Side-chain replacements in a minibinder against a Pyrodictium TrmB-domain protein

A phenylalanine on one helix of the target stood out in the binding site, where it lay against residues from two helices of the binder. The target was the transcription regulator TrmB N-terminal domain-containing protein from Pyrodictium, possibly represented here by a single domain, and the binder was an 83-residue miniprotein. All structures and binding effects described here were predicted by computation, and none was measured in a laboratory.

Target sequence: MRDLEERLRRLLGLSGYEARVYLAVLQGATRPREIAEEANVPPQRIYDVLRSLQRRGLVAQTGDGYQAVPPSRSLLVEAERLLAEASEKAEELRRLARELERRVAHAAREYVAVEEGVHRAVAAASAALEECGEKPWIMAYKAAEKAVELLPVLQPLLSLLAGRGARVIVYRGARVPEEALQQVGRLPGVEVRVSDAVLLDMMVACDTVVIGAPGRAGSVVAVVAVNQGFADALKRRIEAIWRDSEPPPGGPAKP

Starting binder sequence: MSEFERIFKRILEALREIEDPDERIDALLAALSVLLEDGGDDELAREVARQLVEDFIRYQKTGEVPDFPGNPAVRRFKERLRR

Here is the predicted structure of the unmutated complex.
């Protein structure tokens, strides 16, 4: 019970009174006096707390009492609200980034940075791809073995690659189902090959190199290097590996 | 010169001694592969990897192994090694 109270406060922003009252209603208390007693809330506060919970969509008035809106519905509504709010902030940040770049930015043209976490690593790769009109070169080493597990997080990147195409070289020793390789090769403009020469997970998109490593327990880090000379050197090396690479097992996908 | 600085400089010098640019890139990728695969969750290994890439890029431009810079991340790394 105390764990549920703490989670309700953290995830929904409820006060201690609100969380306890909500739990009392979920446990079957219906009348305000009964609810106040069960929740250990002062009787003079109960109507304000219930009214607040009602405005949040967590309880509903039924006759002279209250009942909880099913948590599977009310908490889902709150989850969608949080996603919408986060999406709006993300869109505002994108607009602000473009405005700052146009108007005031005196920023590094070349740099090397670390992005920690799978979401940040994927965002860095996506940002690099959005700024590049060419097909990226991709080497897939150990990350290929985790691709199915990471698919929900990879969706933004996969969407960009489906619109752009890519040349992908997968490490031959990677334990990846043949069907998965064929499905990736069916994406528009995406070509998949295999080679023993792949040693590292990376993407080269225009002047940007994103070097990734999946850690234990699903952690990911990316080293992001923005440098035209470095990117060109890596492209030449990847192109050489591509020339000596082989079709995936089961052959390349046919249109 | 600290032990870390000595090791880091030797890695860069070894990469410089490889005359073939493609082999030099392969050696860099191999070093990064080992560093990131074994120490990927370690903040220190990540900063070493970042610095290795940055110094390799600088070496590629100049042909010289740089003096070990006063990079704040490298300095913090050195301080952690002393603990």

Residues numbered up to 83 belong to the binder, and those above 100 to the target. In the starting model, binder helix 2 ran past the target's R237, the loop carrying L199 and L200, and the strand residue A213. Binder helix 3 lay along the strand carrying V112, V114 and E116. The phenylalanine, F230, met L28, V53, F56 and I57. Each trial was made on, and compared with, the best design up to that point, called the working design.

Trial 1. A30M/L32R vs. the working design: a large predicted binding advantage to the working design. A30 had only grazed target L199, while L32 had rested against L200. The variant could not be placed reliably on the target, so its contacts were unknown. A charged arginine in a hydrophobic contact was a plausible cause, but its effect was not separated from that of the methionine. Neither replacement was kept.

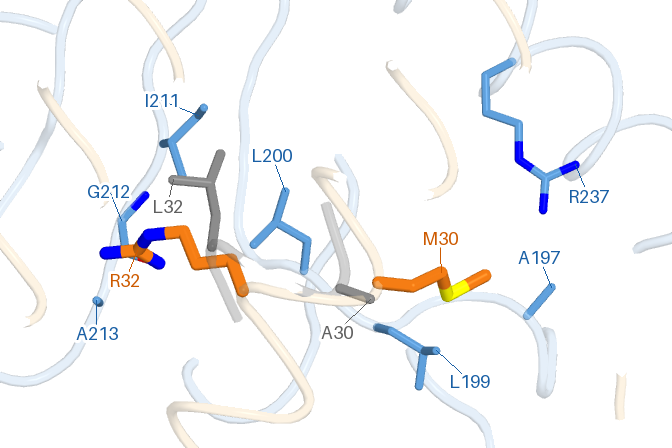
Binder replacements A30M/L32R near target L199, L200 and I211, with old side chains in gray, new ones in orange and target residues in blue. Dashes in these pictures mark polar contacts in a single prediction; the discussion ignores those that don't recur across predictions.

Trial 2. Our model suggested that S33M/A49W greatly hindered recognition of the target. S33 had touched target L199 and hydrogen-bonded to its backbone, and A49 had just reached V223. No dependable complex was obtained for the variant. Methionine lacks the serine's hydroxyl, and tryptophan may have been too bulky for a space held by alanine, so either could have contributed. Both were discarded.

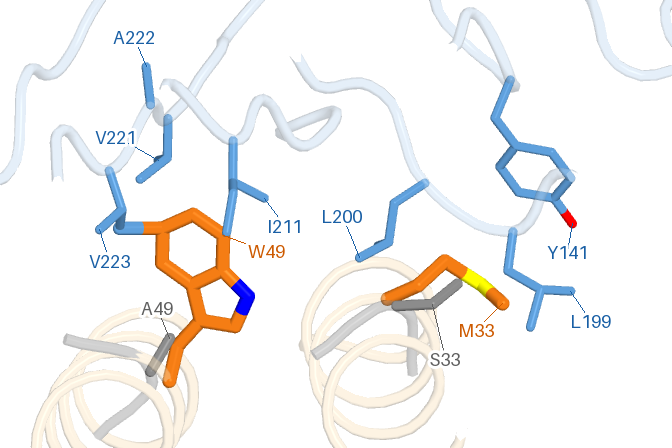
Binder S33M/A49W with target Y141, L199, L200 and V223.

Trial 3. L32Y/E54Q/F56W in the binder was expected to lower affinity for the target sharply. The original residues had lain against target L200, V112 and F230, respectively, and the variant's position was uncertain. The tyrosine and tryptophan both enlarged side chains at existing hydrophobic contacts, which may have crowded the interface. The working design was unchanged.

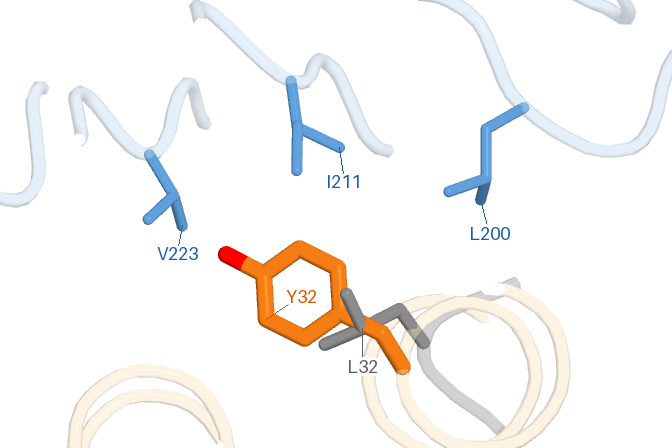
Binder L32Y with target L200, I211 and V223.

Trial 4. S33I/E79R vs. the working design: a predicted binding advantage to the working design. The variant had no well-defined placement. E79, on helix 4, had made no lasting contact with the target, so position 33 was the likelier cause, though it was not isolated. Isoleucine, like methionine, has no side-chain donor for the hydrogen bond to the L199 backbone. The pair was dropped.

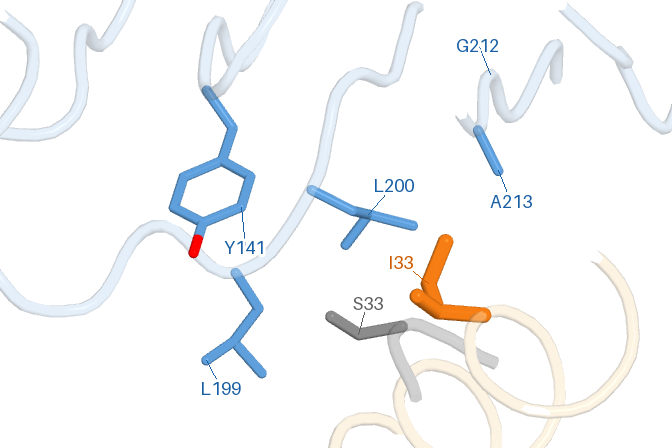
Binder S33I with target Y141, L199 and L200.

Trial 5. Our model suggested that I25D/V53N strongly hindered recognition of the target. I25 had covered target A233, L234 and R237, and V53 had sat between V112 and F230. The variant's contacts could not be established. Both replacements put polar groups onto largely nonpolar surfaces, where they would probably shed water with little compensation. Neither was retained.

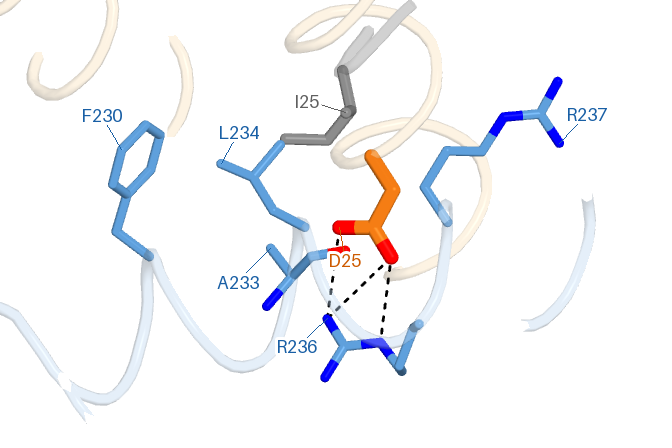
Binder I25D with target A233, L234 and R237.

Trial 6. L36T/E43K in the binder was expected to lower affinity for the target. L36 had leaned on target A213, and E43 had only brushed E116. No reliable arrangement emerged for the variant. Lysine might have complemented the acidic E116, but any such benefit was outweighed, perhaps because the shorter, more polar threonine could not fill the leucine's place. The working design stayed as it was.

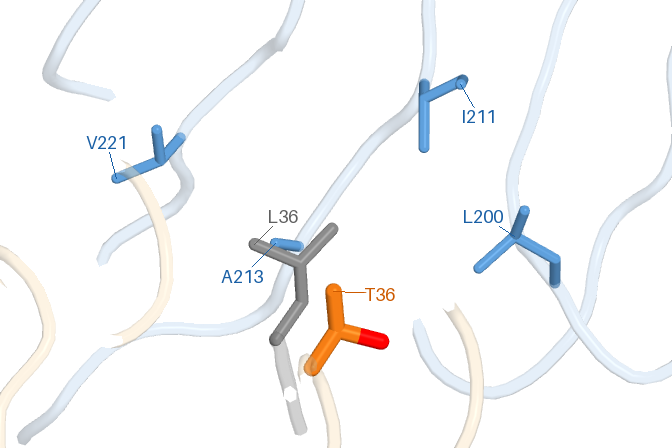
Binder L36T with target I211, A213 and V221.

Trial 7. L29A/L36I/R46K vs. the working design: the working design had the advantage in predicted binding. L29 had contacted target M202 and L234, L36 had met A213, and R46 had lain against V221 while forming a salt bridge with E116. The variant's binding mode was unresolved. Alanine removed hydrophobic bulk, isoleucine moved a branch toward the backbone, and lysine kept the charge without arginine's broad guanidinium group. Their individual effects could not be distinguished, and all were set aside.

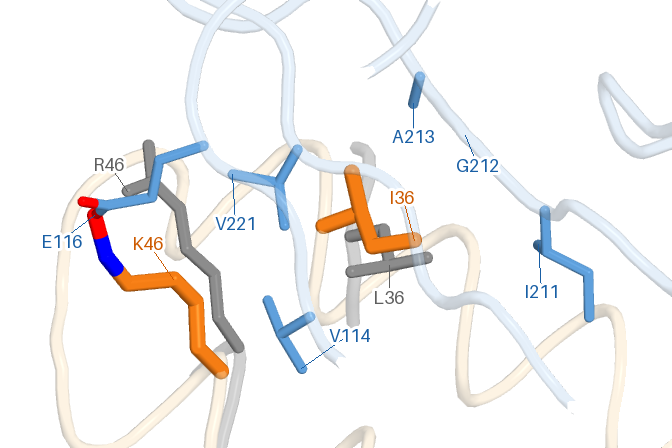
Binder L36I/R46K with target E116, A213 and V221.

Trial 8. Our model suggested that D26Y hindered recognition of the target. D26 had formed a salt bridge with target R237, which a neutral tyrosine cannot make. Although the variant could not be positioned with confidence, this single replacement pointed to a preference for the small acidic residue there. D26 was retained.

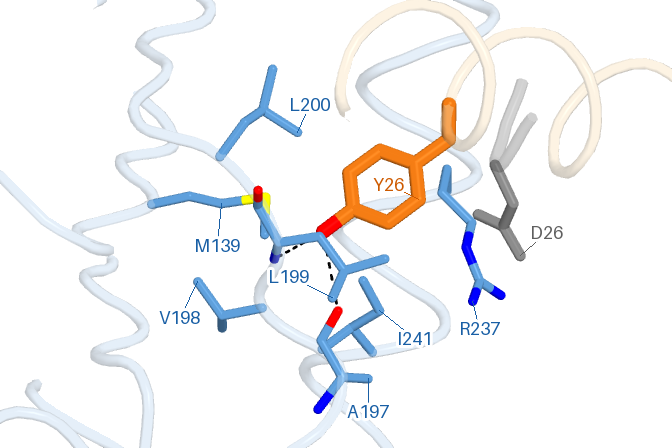
Binder D26Y with target L199, L200 and R237.

Trial 9. L32K in the binder was expected to lower affinity for the target greatly. The leucine had lain against target L200, and no trustworthy complex was obtained with lysine. Here position 32 was changed alone. Together with the arginine and tyrosine variants, the result suggested that this hydrophobic spot suited a compact nonpolar side chain better than a longer one with a charged or polar end. L32 was retained.

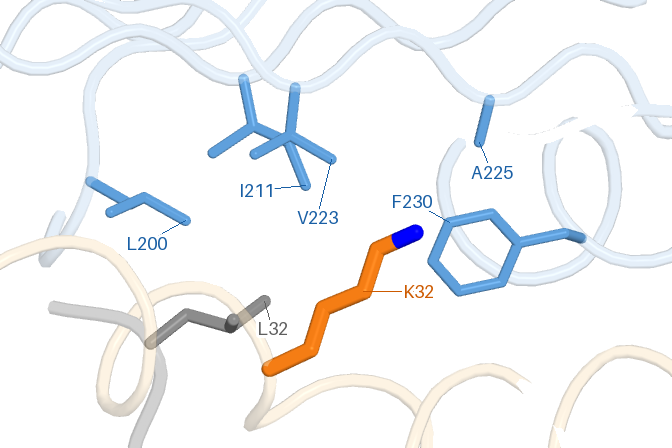
Binder L32K, with the variant laid onto the earlier design's pose, near target L200, I211 and V223.

Trial 10. S33K vs. the working design: a large predicted binding advantage to the variant. Like the serine, K33 hydrogen-bonded to the backbone of target L199, and it also bonded to Y141 and lay along L200. Lysine combines a nonpolar stem with a hydrogen-bonding tip, which could explain why it fared differently from the methionine and isoleucine variants. Elsewhere, L36 reached V223 and R46 reached V114, while R50 left A113 and K61 lost its salt bridge with E110. The variant became the working design.

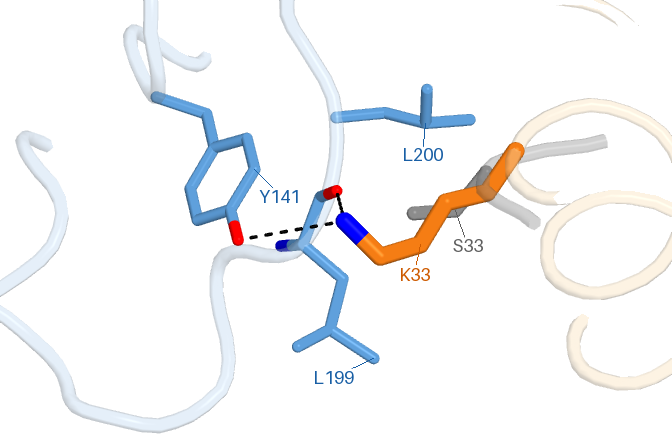
Binder S33K with target Y141, L199 and L200.

Trial 11. Our model suggested that L32Y/D41Q greatly hindered recognition of the target. In the working design, L32 only skimmed target I211, and the loop residue D41 hydrogen-bonded to S219 and the backbone of R216. The variant could not be placed reliably. Glutamine may have disturbed those bonds, but every variant altered at position 32 had fared poorly, so the tyrosine could have been enough. Neither replacement was kept.

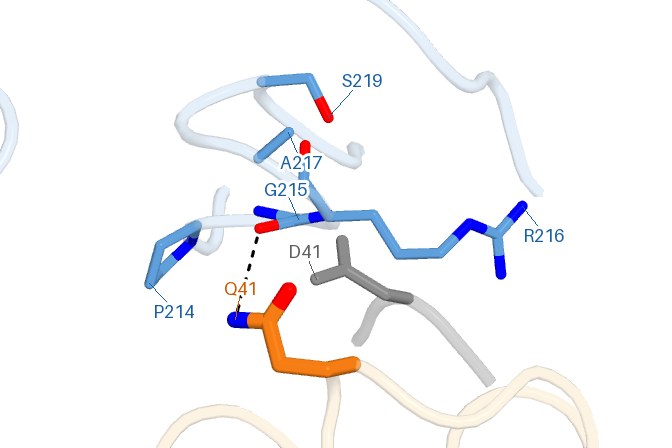
Binder D41Q with target G215, R216 and S219.

Trial 12. L28F/Q60L/P69Q in the binder was expected to raise affinity for the target. F28 touched target F230, as the leucine had. L60 kept the glutamine's contact with F230 and extended it to A233, while position 69 had no steady target contact before or after. D22 came against R237, and K33 exchanged its hydrogen bond to Y141 for a packing contact. Better hydrophobic coverage around F230 was a reasonable explanation, although no replacement could be credited alone. All three entered the working design.

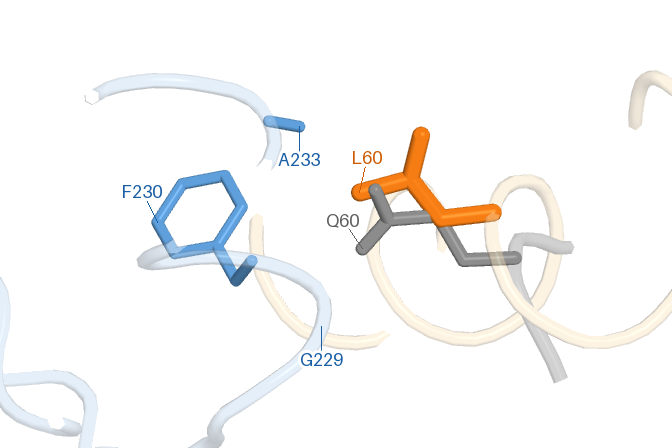
Binder Q60L with target G229, F230 and A233.

Trial 13. A30E/E54D vs. the working design: a tie in predicted binding. E30 only grazed target L199, as the alanine had, and the shorter D54 gave up most of the glutamate's contact with V112. Both positions appeared to tolerate these changes, unless opposing effects cancelled. The pair was not carried forward.

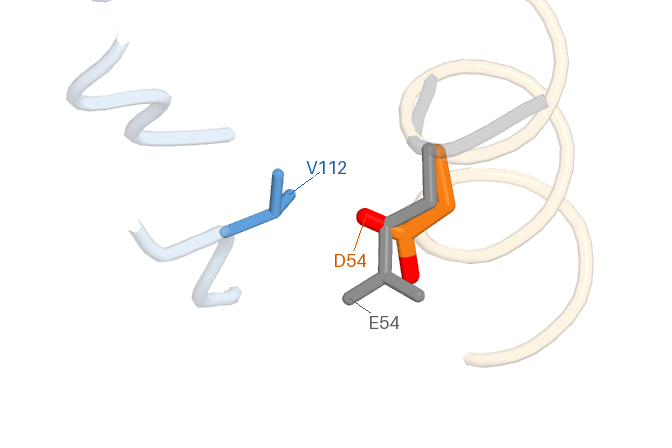
Binder E54D with target V112.

Trial 14. Our model suggested that D38N/K61E enhanced recognition of the target. Neither original residue had a steady target contact in the working design. N38 lightly touched target R216, E61 hydrogen-bonded to N227, and L36 gained contact with V221. E61 also lay close to the like-charged E110, so the new contacts may have outweighed some repulsion. The replacements were not separated, and both joined the working design.

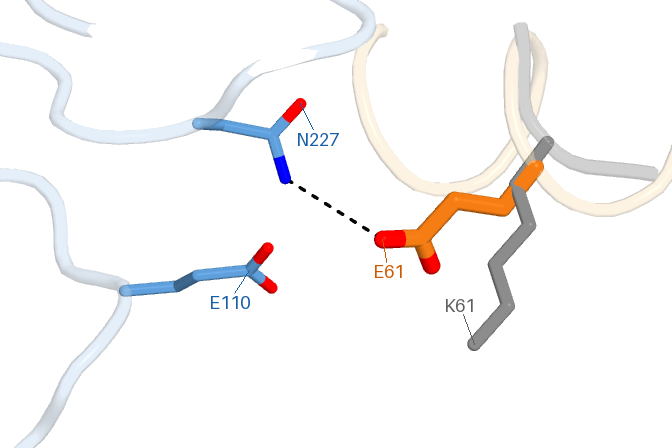
Binder K61E with target E110 and N227.

Trial 15. L60K in the binder was expected to lower affinity for the target. The lysine lost the leucine's contacts with target F230 and A233 and brought a positive charge near R236. Lost hydrophobic packing and charge repulsion probably both contributed, consistent with the earlier gain when leucine replaced glutamine. L60 was retained.

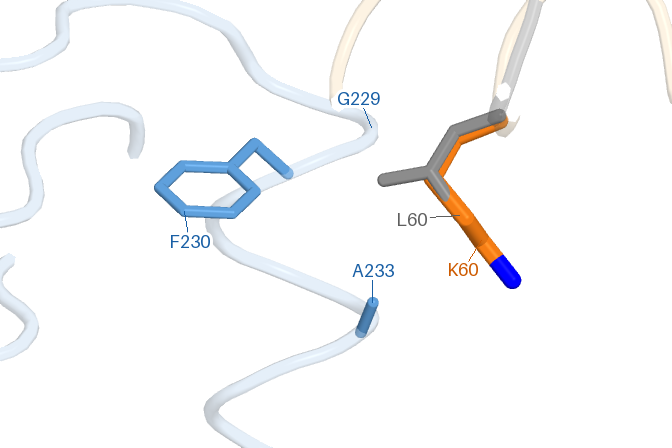
Binder L60K with target G229, F230 and A233.

Trial 16. L29F vs. the working design: a large predicted binding advantage to the working design. L29 had touched target L200 and L234, and F29 additionally reached L199, M202, I211 and F230. D41 gained a bond to the R216 backbone, but K33 no longer lay against L199, and L36 left V221 and V223. The larger ring may have displaced helix 2, enriching one contact at the expense of its neighbors. Since the variant containing alanine had also fared worse, leucine seemed a suitable size and was retained.

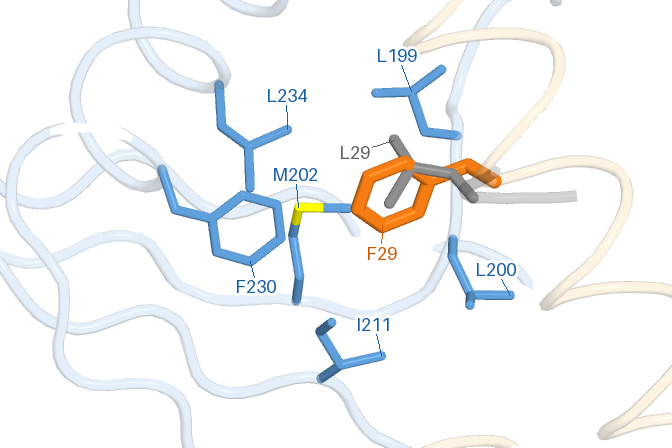
Binder L29F with target L199, L200, M202, I211, F230 and L234.

The best design overall was that of trial 14, carrying L28F/S33K/D38N/Q60L/K61E/P69Q. It was predicted to bind far better than the starting design, and its interface was modelled with confidence.

Final binder sequence: MSEFERIFKRILEALREIEDPDERIDAFLAALKVLLENGGDDELAREVARQLVEDFIRYLETGEVPDFQGNPAVRRFKERLRR

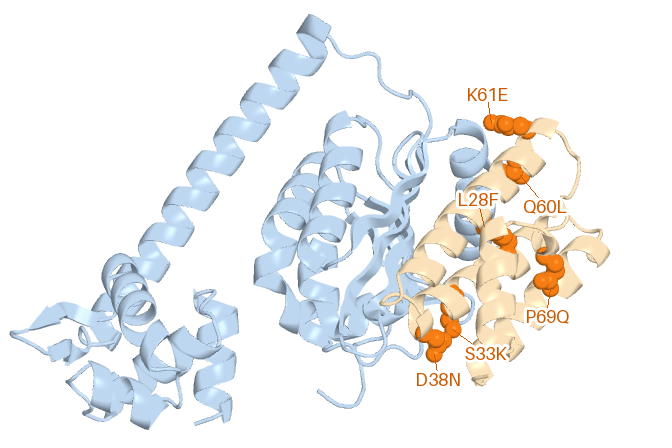
The final complex, with the target in pale blue, the binder in pale orange and side chains that differ from the start as orange spheres.

For this target, the predictions favored a closely fitted hydrophobic center with polar contacts around it. Binder V53, F56, I57 and L60 surrounded target F230, L29 met L200 and L234, and L36 covered A213, V221 and V223. Position 33 favored lysine, long enough to reach Y141 and able to hydrogen-bond with the L199 backbone. Target R237 was met by I25 and the acidic D22 and D26, while R46 paired with E116 and R50 lay across V112 and V114. A bond from E61 to N227 was part of a favorable pair of replacements, whereas positions 30 and 54 seemed more permissive. Single replacements argued against lysine at 32 or 60, tyrosine at 26 and phenylalanine at 29. Combined replacements argued, less directly, against polar residues at 25, 36 and 53, purely nonpolar ones at 33, and larger side chains at 32, 49 and 56.